# Fitting a two-helix minibinder to an NYN domain-containing protein

The surface covered on the target, an NYN domain-containing protein from Bacteria candidate phyla, centred on a valine-rich helix. A pair of strands bordered one end, and a second helical stretch ran alongside. The 66-residue binder laid two helices and an N-terminal loop across this patch. All structures and binding outcomes here came from computation, and none was measured.

Target sequence: MSKERVLILIDGSNFYFSLKKLGLPKYKITEFNFGKFVQWLANGRQVTGRNYYVGVVRAKPNDNKGQELRRDQQRLFAHLRSKQNKFVTIHGYLMKSDEKYHEKGVDVRMAVDLVVGAFEDKFDSAILISSDTDLIPAIKHVQKRKKKVEYIGFSSPPKSQPSYGLIKTCSQSRVLVAADIKQFITRQ

Starting binder: QRRFRIDEALIERFFRAFDRSFDRLIRRARRSGDDDDFDRASRRLSRQFIRAFLDFVDDYRERQQQ

Here is the predicted structure of the unmutated complex.
Amino acid sequence: MSKERVLILIDGSNFYFSLKKLGLPKYKITEFNFGKFVQWLANGRQVTGRNYYVGVVRAKPNDNKGQELRRDQQRLFAHLRSKQNKFVTIHGYLMKSDEKYHEKGVDVRMAVDLVVGAFEDKFDSAILISSDTDLIPAIKHVQKRKKKVEYIGFSSPPKSQPSYGLIKTCSQSRVLVAADIKQFITRQ
Amino acid sequence: QRRFRIDEALIERFFRAFDRSFDRLIRRARRSGDDDDFDRASRRLSRQFIRAFLDFVDDYRERQQQ
Repeated sequence: MSKERVLILIDGSNFYFSLKKLGLPKYKITEFNFGKFVQWLANGRQVTGRNYYVGVVRAKPNDNKGQELRRDQQRLFAHLRSKQNKFVTIHGYLMKSDEKYHEKGVDVRMAVDLVVGAFEDKFDSAILISSDTDLIPAIKHVQKRKKKVEYIGFSSPPKSQPSYGLIKTCSQSRVLVAADIKQFITRQ
Repeated sequence: QRRFRIDEALIERFFRAFDRSFDRLIRRARRSGDDDDFDRASRRLSRQFIRAFLDFVDDYRERQQQ
């Protein structure tokens, strides 16, 4: 009997801001144990892929804050790609307009990877960390091919809630709270 | 049974088309300075491309089954 195969897809921006809302003790994202987190989510299932979707920071040479962000992101990519974590970083677009950054293309890339993976039988279940309801058509398409999609949402009372649209659409869902996440940021 | 594959060149062509359309949106946003219009157009573009890709895969599957 073969184990259920699981593909992990993390919307980097969604994950980062979801964690910030949990009210955790101060930590750097490069101290987050992504490898342990993946194994915890998989719960004994076979992990066949680990994708982290993110817009790459571009900064002009004289933009000190932008250059700091770019360097921090490169440290995160190195951490994700390490032998302990084994993520593939998948890049969308990050455009600066005035004082804001706009991340685009990540949702299209995630949708394509979900649909292609299901078509090519690369997983039995996809574990999805994203609150983007624009993914719902791709999720439904995947489930018509008899693959499962598990939505991972976050709850941080009183103001942050998971997506009800994704809960209703996905085969399974799991809502994480600060207590669930603390084990992955503790030094000892 | 595990021989269904989508030609990677077709996927790359799909993303190149998306990149070109997105570059046009960026250039327009820089001209107008309207962040809300850019956000609306970007979400529309993403939904259009996701739908187009779903249709492509369905057509591709039908041809595999003949």

Each candidate was made from, and compared with, the template, meaning the best design up to that point.

## Helix 2 and the surrounding contacts

The first candidate combined R2K, F53Y and L54P, and predicted affinity fell sharply. Binder Arg2 had no steady partner, but Phe53 had covered target Val112, Val115 and Val116, while Leu54 met target Val115, Pro137, Ala138 and His141. The candidate could not be placed reliably. A proline disrupting helix 2 was the likeliest cause, although burying a tyrosine hydroxyl may also have cost something.

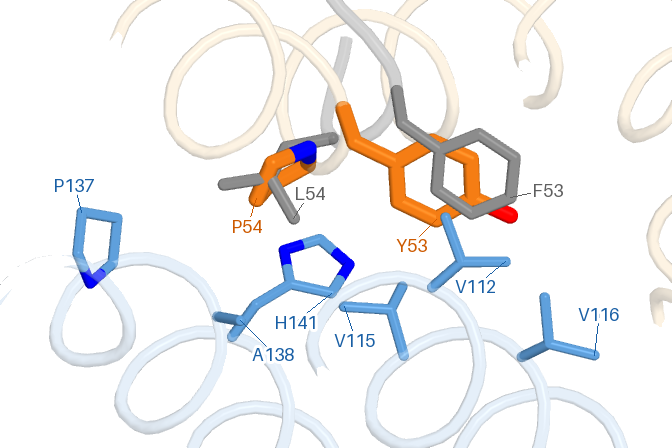
L54P and F53Y, with old side chains in gray, new ones in orange, and target residues including Val112, Val115 and His141 in blue. Each close-up shows one of several predicted models, with close polar atoms joined by dashes; the text follows the consensus of the predictions, so the two can differ.

D39L, S46R, D58H and R61L together were predicted to be very harmful. Binder Asp39, Ser46 and Asp58 had hydrogen-bonded to target His102, Asp107 and His141 respectively, and Arg61 had leaned on target Phe119. No dependable complex emerged, perhaps because three polar partners were replaced at once.

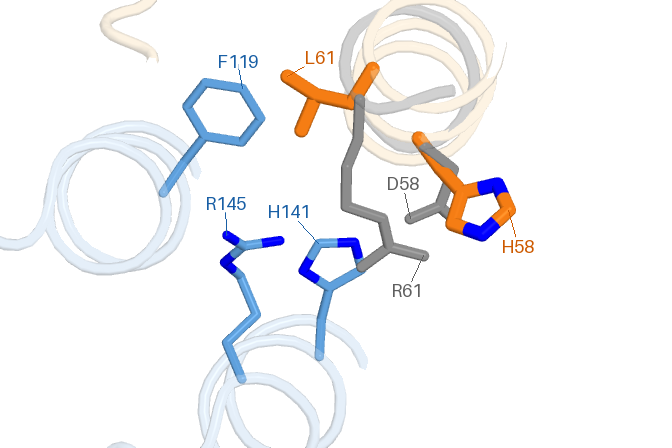
R61L and D58H, overlaid on the template's pose, beside target Phe119, His141 and Arg145.

With F22D, I50D and Y60W, the design was expected to be a much weaker binder. In the template, Phe22 lay against target Tyr93 and Lys104, Ile50 against target Val108 and Ala111, and Tyr60 against target Phe119. The new binding mode was uncertain, but carboxylates are costly to strip of water and probably suited neither packing site.

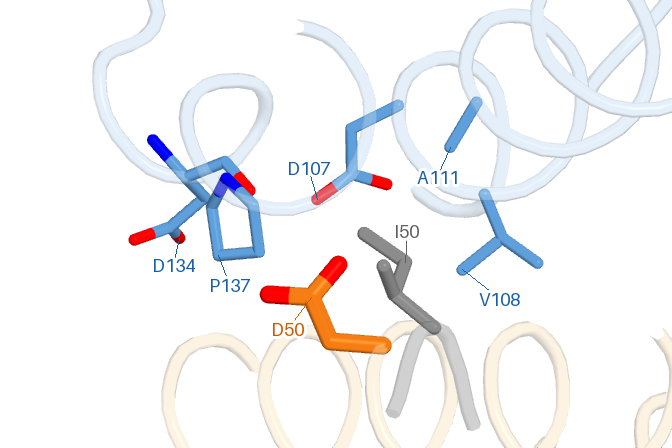
I50D, overlaid on the template's pose, near target Asp107, Val108, Ala111 and Asp134.

Next came R2Q, I6A, I26L and D39E, for which predicted affinity fell steeply. Binder Ile6 had touched target Phe119, Ile26 had touched target Met95, and Asp39 had bonded to target His102. Alanine may have left the loop too little to grip with, though without a trustworthy structure the loss could not be assigned.

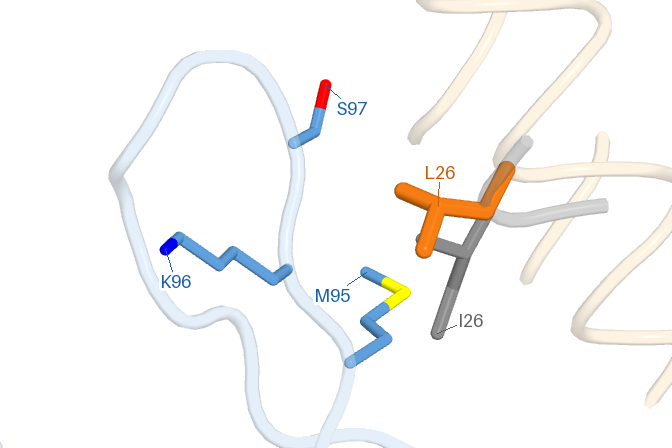
I26L beside target Met95, Lys96 and Ser97.

A candidate carrying I6V, F18R, V57A and D58Y was expected to bind far more weakly, and its position on the target was unresolved. Binder Phe18 had covered target Gly105 and Val108, an unpromising place for a charge. Binder Ile6 and Val57, both neighbours of target Phe119, became smaller, and the aspartate that bonded to target His141 was gone. Any of these could have contributed.

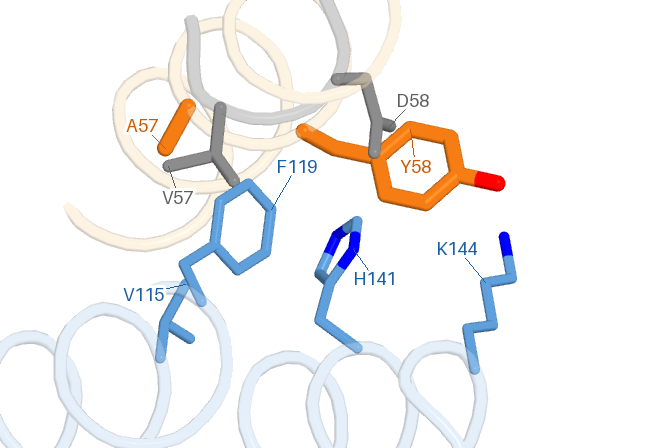
V57A and D58Y near target Val115, Phe119, His141 and Lys144.

The set F15L, I50L and Y60F was predicted to be strongly harmful. Binder Phe15 had rested on target Arg109 and Val112, whereas Leu15 only grazed the surface. Leu50 left target Val108 and Ala111 for Pro137 and Ala138, and binder Leu54 lost its contact with that alanine. Phe60 stayed on target Phe119. The shift at position 50 suggested that shape mattered there as well as hydrophobicity.

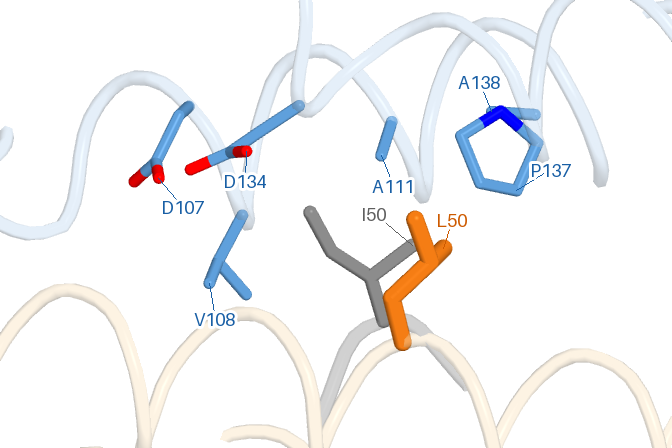
I50L among target Val108, Ala111, Pro137 and Ala138.

Predicted affinity fell a long way with R2D, F18I and F53E. No convincing complex remained to inspect. Binder Phe53 had sat on three target valines, which offered a glutamate no polar partner, and the ring over target Gly105 and Val108 was removed as well.

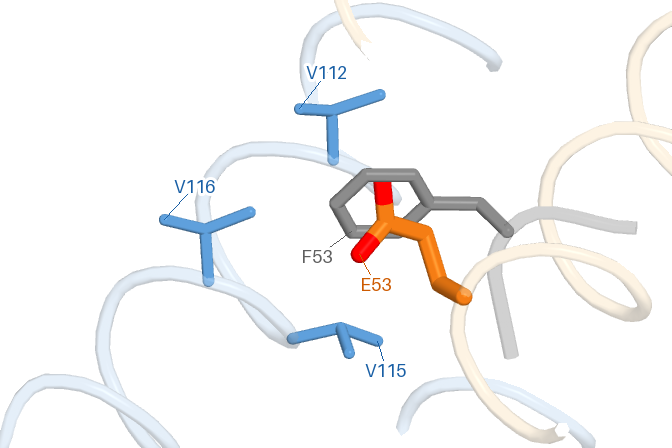
F53E facing target Val112, Val115 and Val116.

I26L, I50Q, F53M and L54F gave what was expected to be a far weaker binder. Its placement was unreliable, so the cause stayed open. Glutamine brought an amide to the site over target Val108 and Ala111, and phenylalanine may have crowded the space that binder Leu54 had filled between target Val115 and Pro137.

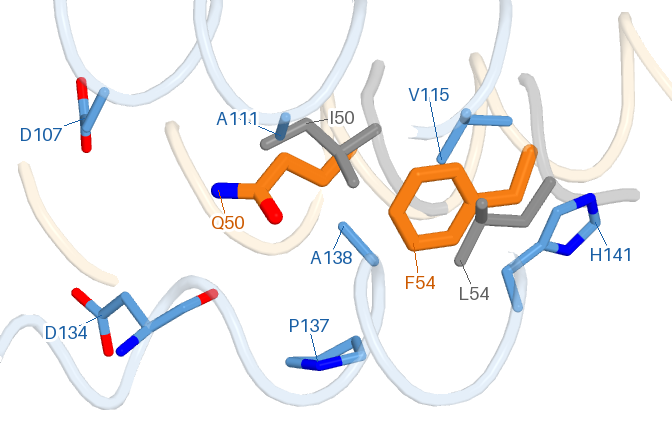
L54F and I50Q near target Ala111, Val115, Pro137 and His141.

## Helix 1, the loop and the target's strands

After F22I, I26F, I50T and R61V, predicted affinity fell heavily. Binder Ile22 traded target Tyr93 for Met95 while keeping Lys104, and Phe26 and Val61 retained their predecessors' packing partners. Thr50, however, hardly reached target Val108 and Ala111. That loosening plausibly outweighed a new salt bridge from binder Asp39 to target Lys104.

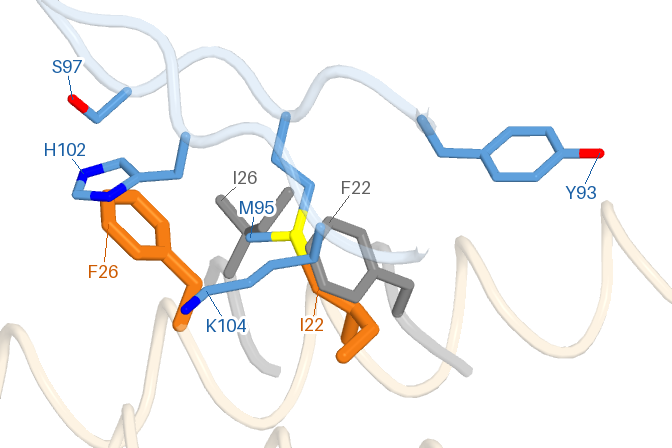
F22I and I26F beside target Tyr93, Met95 and Lys104.

The combination of F14I, F22L and D39L was predicted to be harmful. Binder Phe14 had reached target Val108 and Val112, but Ile14 made no lasting contact. Leu39 touched target His102 without the former hydrogen bond. Since Leu22 kept both target Tyr93 and Lys104, the other two changes looked more suspect.

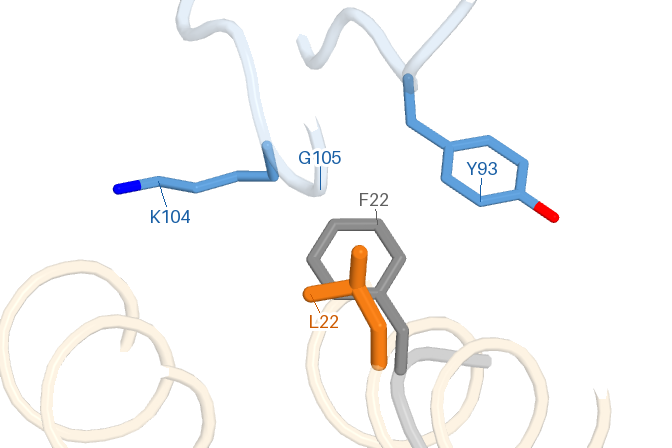
F22L against target Tyr93, Lys104 and Gly105.

A weaker binder was expected from F4Y, I6M, F18I and R51K. Both new loop residues still met target Phe119, and the backbone hydrogen bond to target Glu120 survived. Lys51 lost only a marginal contact with target Pro137. The clearest difference was binder Ile18, which merely brushed target Val108, suggesting that a broad ring was better at reaching the surface around target Gly105.

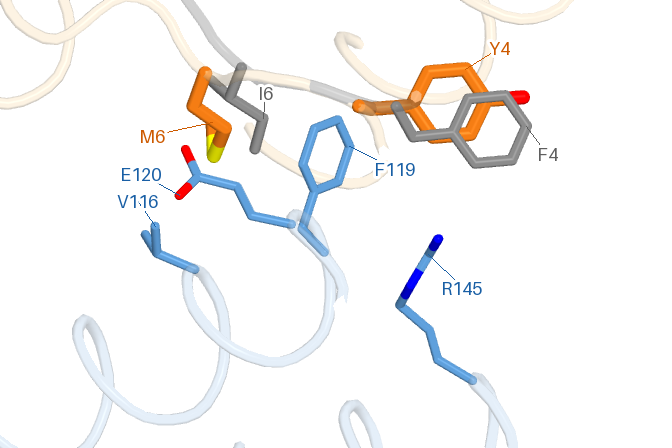
I6M and F4Y near target Val116, Phe119 and Glu120.

With R2K, F4I and I26Y, predicted affinity rose. Binder Lys2 had no steady partner, and Ile4 took over the contact with target Phe119. Tyr26 kept the packing on target Met95 and added a hydrogen bond to the backbone of target Lys96, although binder Asp19 stopped packing against target Tyr93. A ring with a polar tip seemed to suit this edge, but its contribution was not isolated. This candidate became the template.

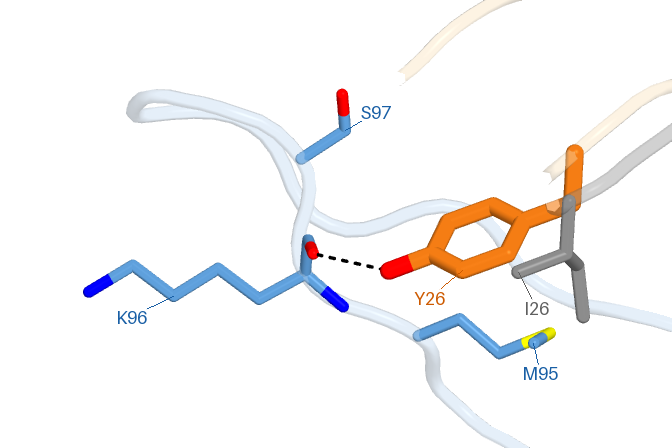
I26Y beside target Met95, Lys96 and Ser97.

## The central valines and their rim

F15L, F22L, F53L and R61Q were predicted to be helpful as a group. Binder Leu53 kept target Val112 and Val115 and exchanged Val116 for Ala111. Gln61 stayed on target Phe119 and hydrogen-bonded to target Arg145, where arginine had put two positive charges close together. Leu22 added target Tyr93, Leu15 made only glancing contacts, and binder Asp19 gained a salt bridge to target Arg109.

Better fit and reduced repulsion were both plausible explanations, and all four changes entered the template. Because F15L was tolerated here, it became a less likely cause of the earlier loss alongside I50L.

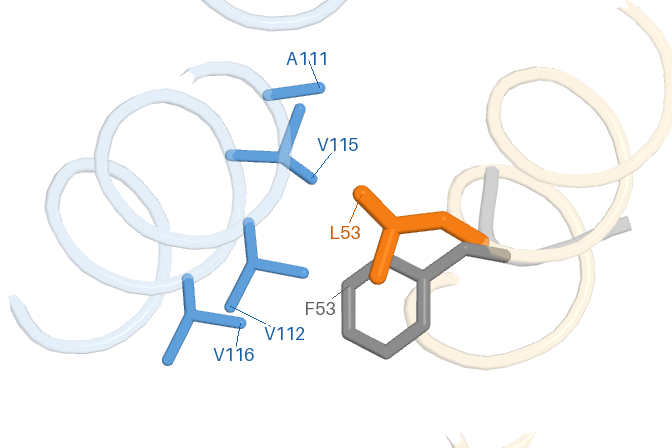
F53L against target Ala111, Val112, Val115 and Val116.

On that template, L15I, F38Y, S46T and I50E made predicted affinity fall sharply. Binder Ile15 met target Val112, but Tyr38 lost target Met95 and Thr46 lacked serine's hydrogen bond to target Asp107. Glu50 gave up target Ala111 and only skimmed Asp134, Pro137 and Ala138. Replacing a packed hydrocarbon with an acid near a target aspartate probably contributed.

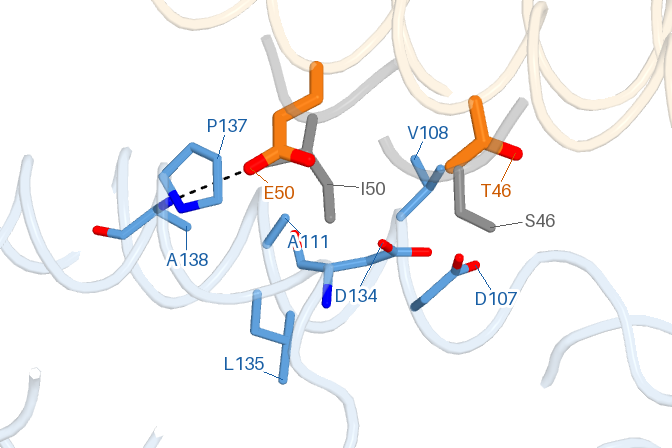
I50E and S46T near target Asp107, Ala111, Asp134 and Pro137.

K2R, I4F, Y26F and Q61A were predicted to be harmless, with no clear gain, so the template stayed. Binder Phe26 still lay on target Met95 and Lys96, and Phe4 and Ala61 on target Phe119. The hydrogen bonds from Tyr26 to target Ser97 and from Gln61 to target Arg145 disappeared, while binder Asp35 picked up the serine. Neither lost bond appeared essential, though new contacts may have compensated.

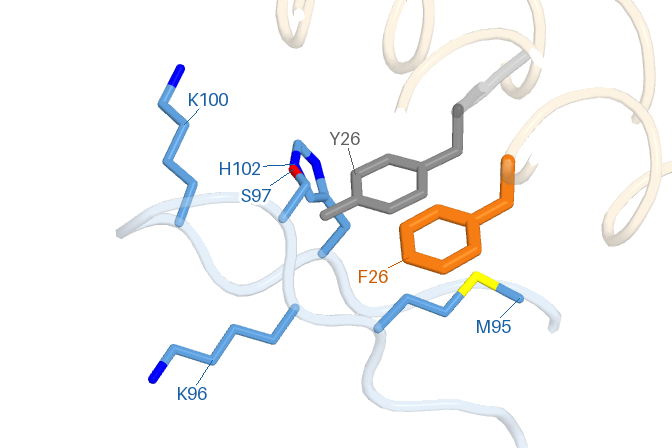
Y26F beside target Met95, Lys96, Ser97 and His102.

## Both ends of the interface

The candidate with I6K, L54V and V57M was expected to be a weaker binder. Binder Ile6 had engaged target Val116 and Phe119 and made a backbone hydrogen bond to target Glu120, and Lys6 held none of these. Binder Asp7 also came close to that glutamate's like charge. Val54 lost target Val115, and Met57 lost target His141. The loop seemed to have come loose while the neighbouring packing thinned.

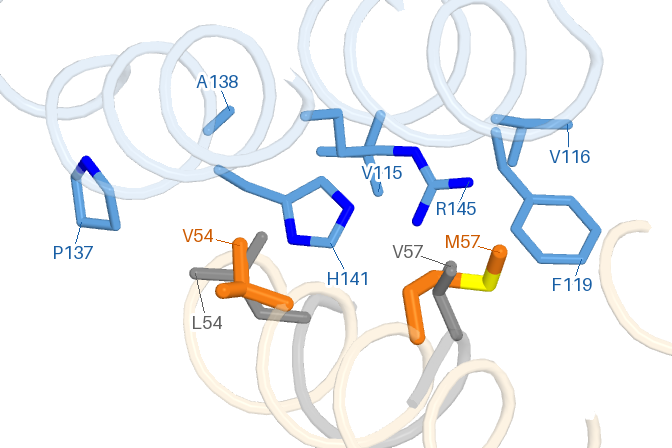
L54V and V57M among target Val115, Phe119, Pro137 and His141.

For I4Y, L22Y, F49I and Y60W, predicted affinity fell. Binder Tyr22 exchanged target Tyr93 for Gly105, and Ile49 made firmer contact with target Val108. Tyr4 and Trp60 both remained on target Phe119, but binder Ile6 and Ile11 lost target Val116, and binder Arg5 lost target Glu120. The larger rings may have displaced the loop, at a cost that new polar contacts from helix 1 did not repay.

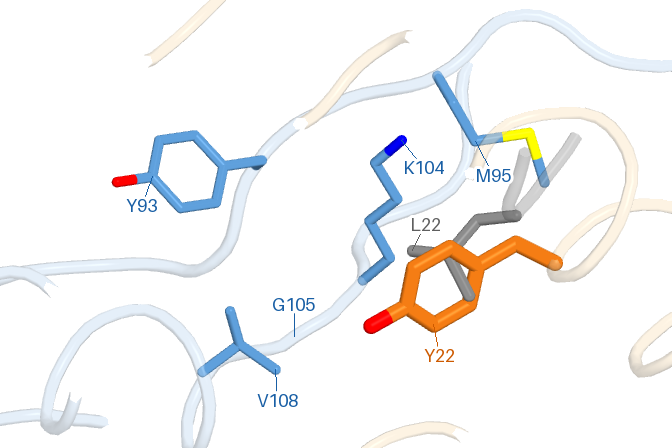
L22Y near target Tyr93, Met95, Lys104 and Gly105.

## The interface as a whole

The best design carried R2K, F4I and I26Y, followed by F15L, F22L, F53L and R61Q. It was expected to be a far stronger binder than the start, and its interface was modelled with confidence.

Final binder: QKRIRIDEALIERFLRAFDRSLDRLYRRARRSGDDDDFDRASRRLSRQFIRALLDFVDDYQERQQQ

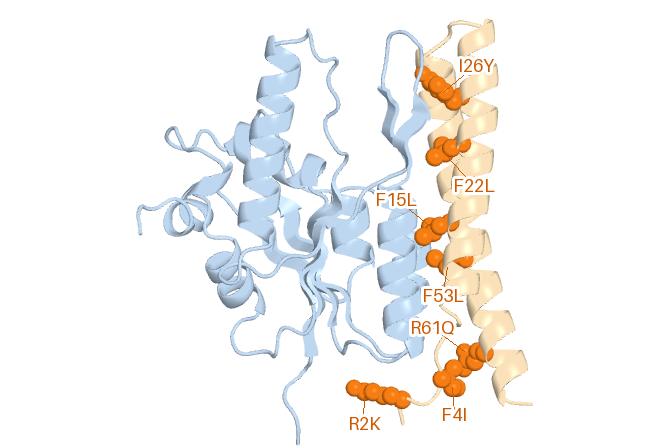
The final complex, with the target in pale blue, the binder in pale orange, and side chains that differ from the start as orange spheres.

The predictions favored a hydrophobic core of binder Phe14, Phe18, Ile50, Leu53, Leu54 and Val57 along the target helix running from Val108 to Phe119. Binder Ile6 secured the loop at one end. Every candidate that replaced Ile6, Phe18, Ile50 or Leu54 fared worse, even with hydrophobic substitutes, although other changes always came along.

Around that core, the predictions favored leucine at binder position 22 and an aromatic ring at 26 against target Met95, serine at 46 facing target Asp107, and a neutral residue at 61 near target Arg145. Complementary charges lined the rim, with binder Asp19, Asp35 and Asp39 meeting target Arg109, Lys100 and Lys104, and binder Arg43 and Arg47 meeting target Asp134. On this evidence, the things to avoid were charged or polar groups in the core, proline within helix 2, smaller side chains at binder positions 14 and 18, and several enlarged rings around target Phe119.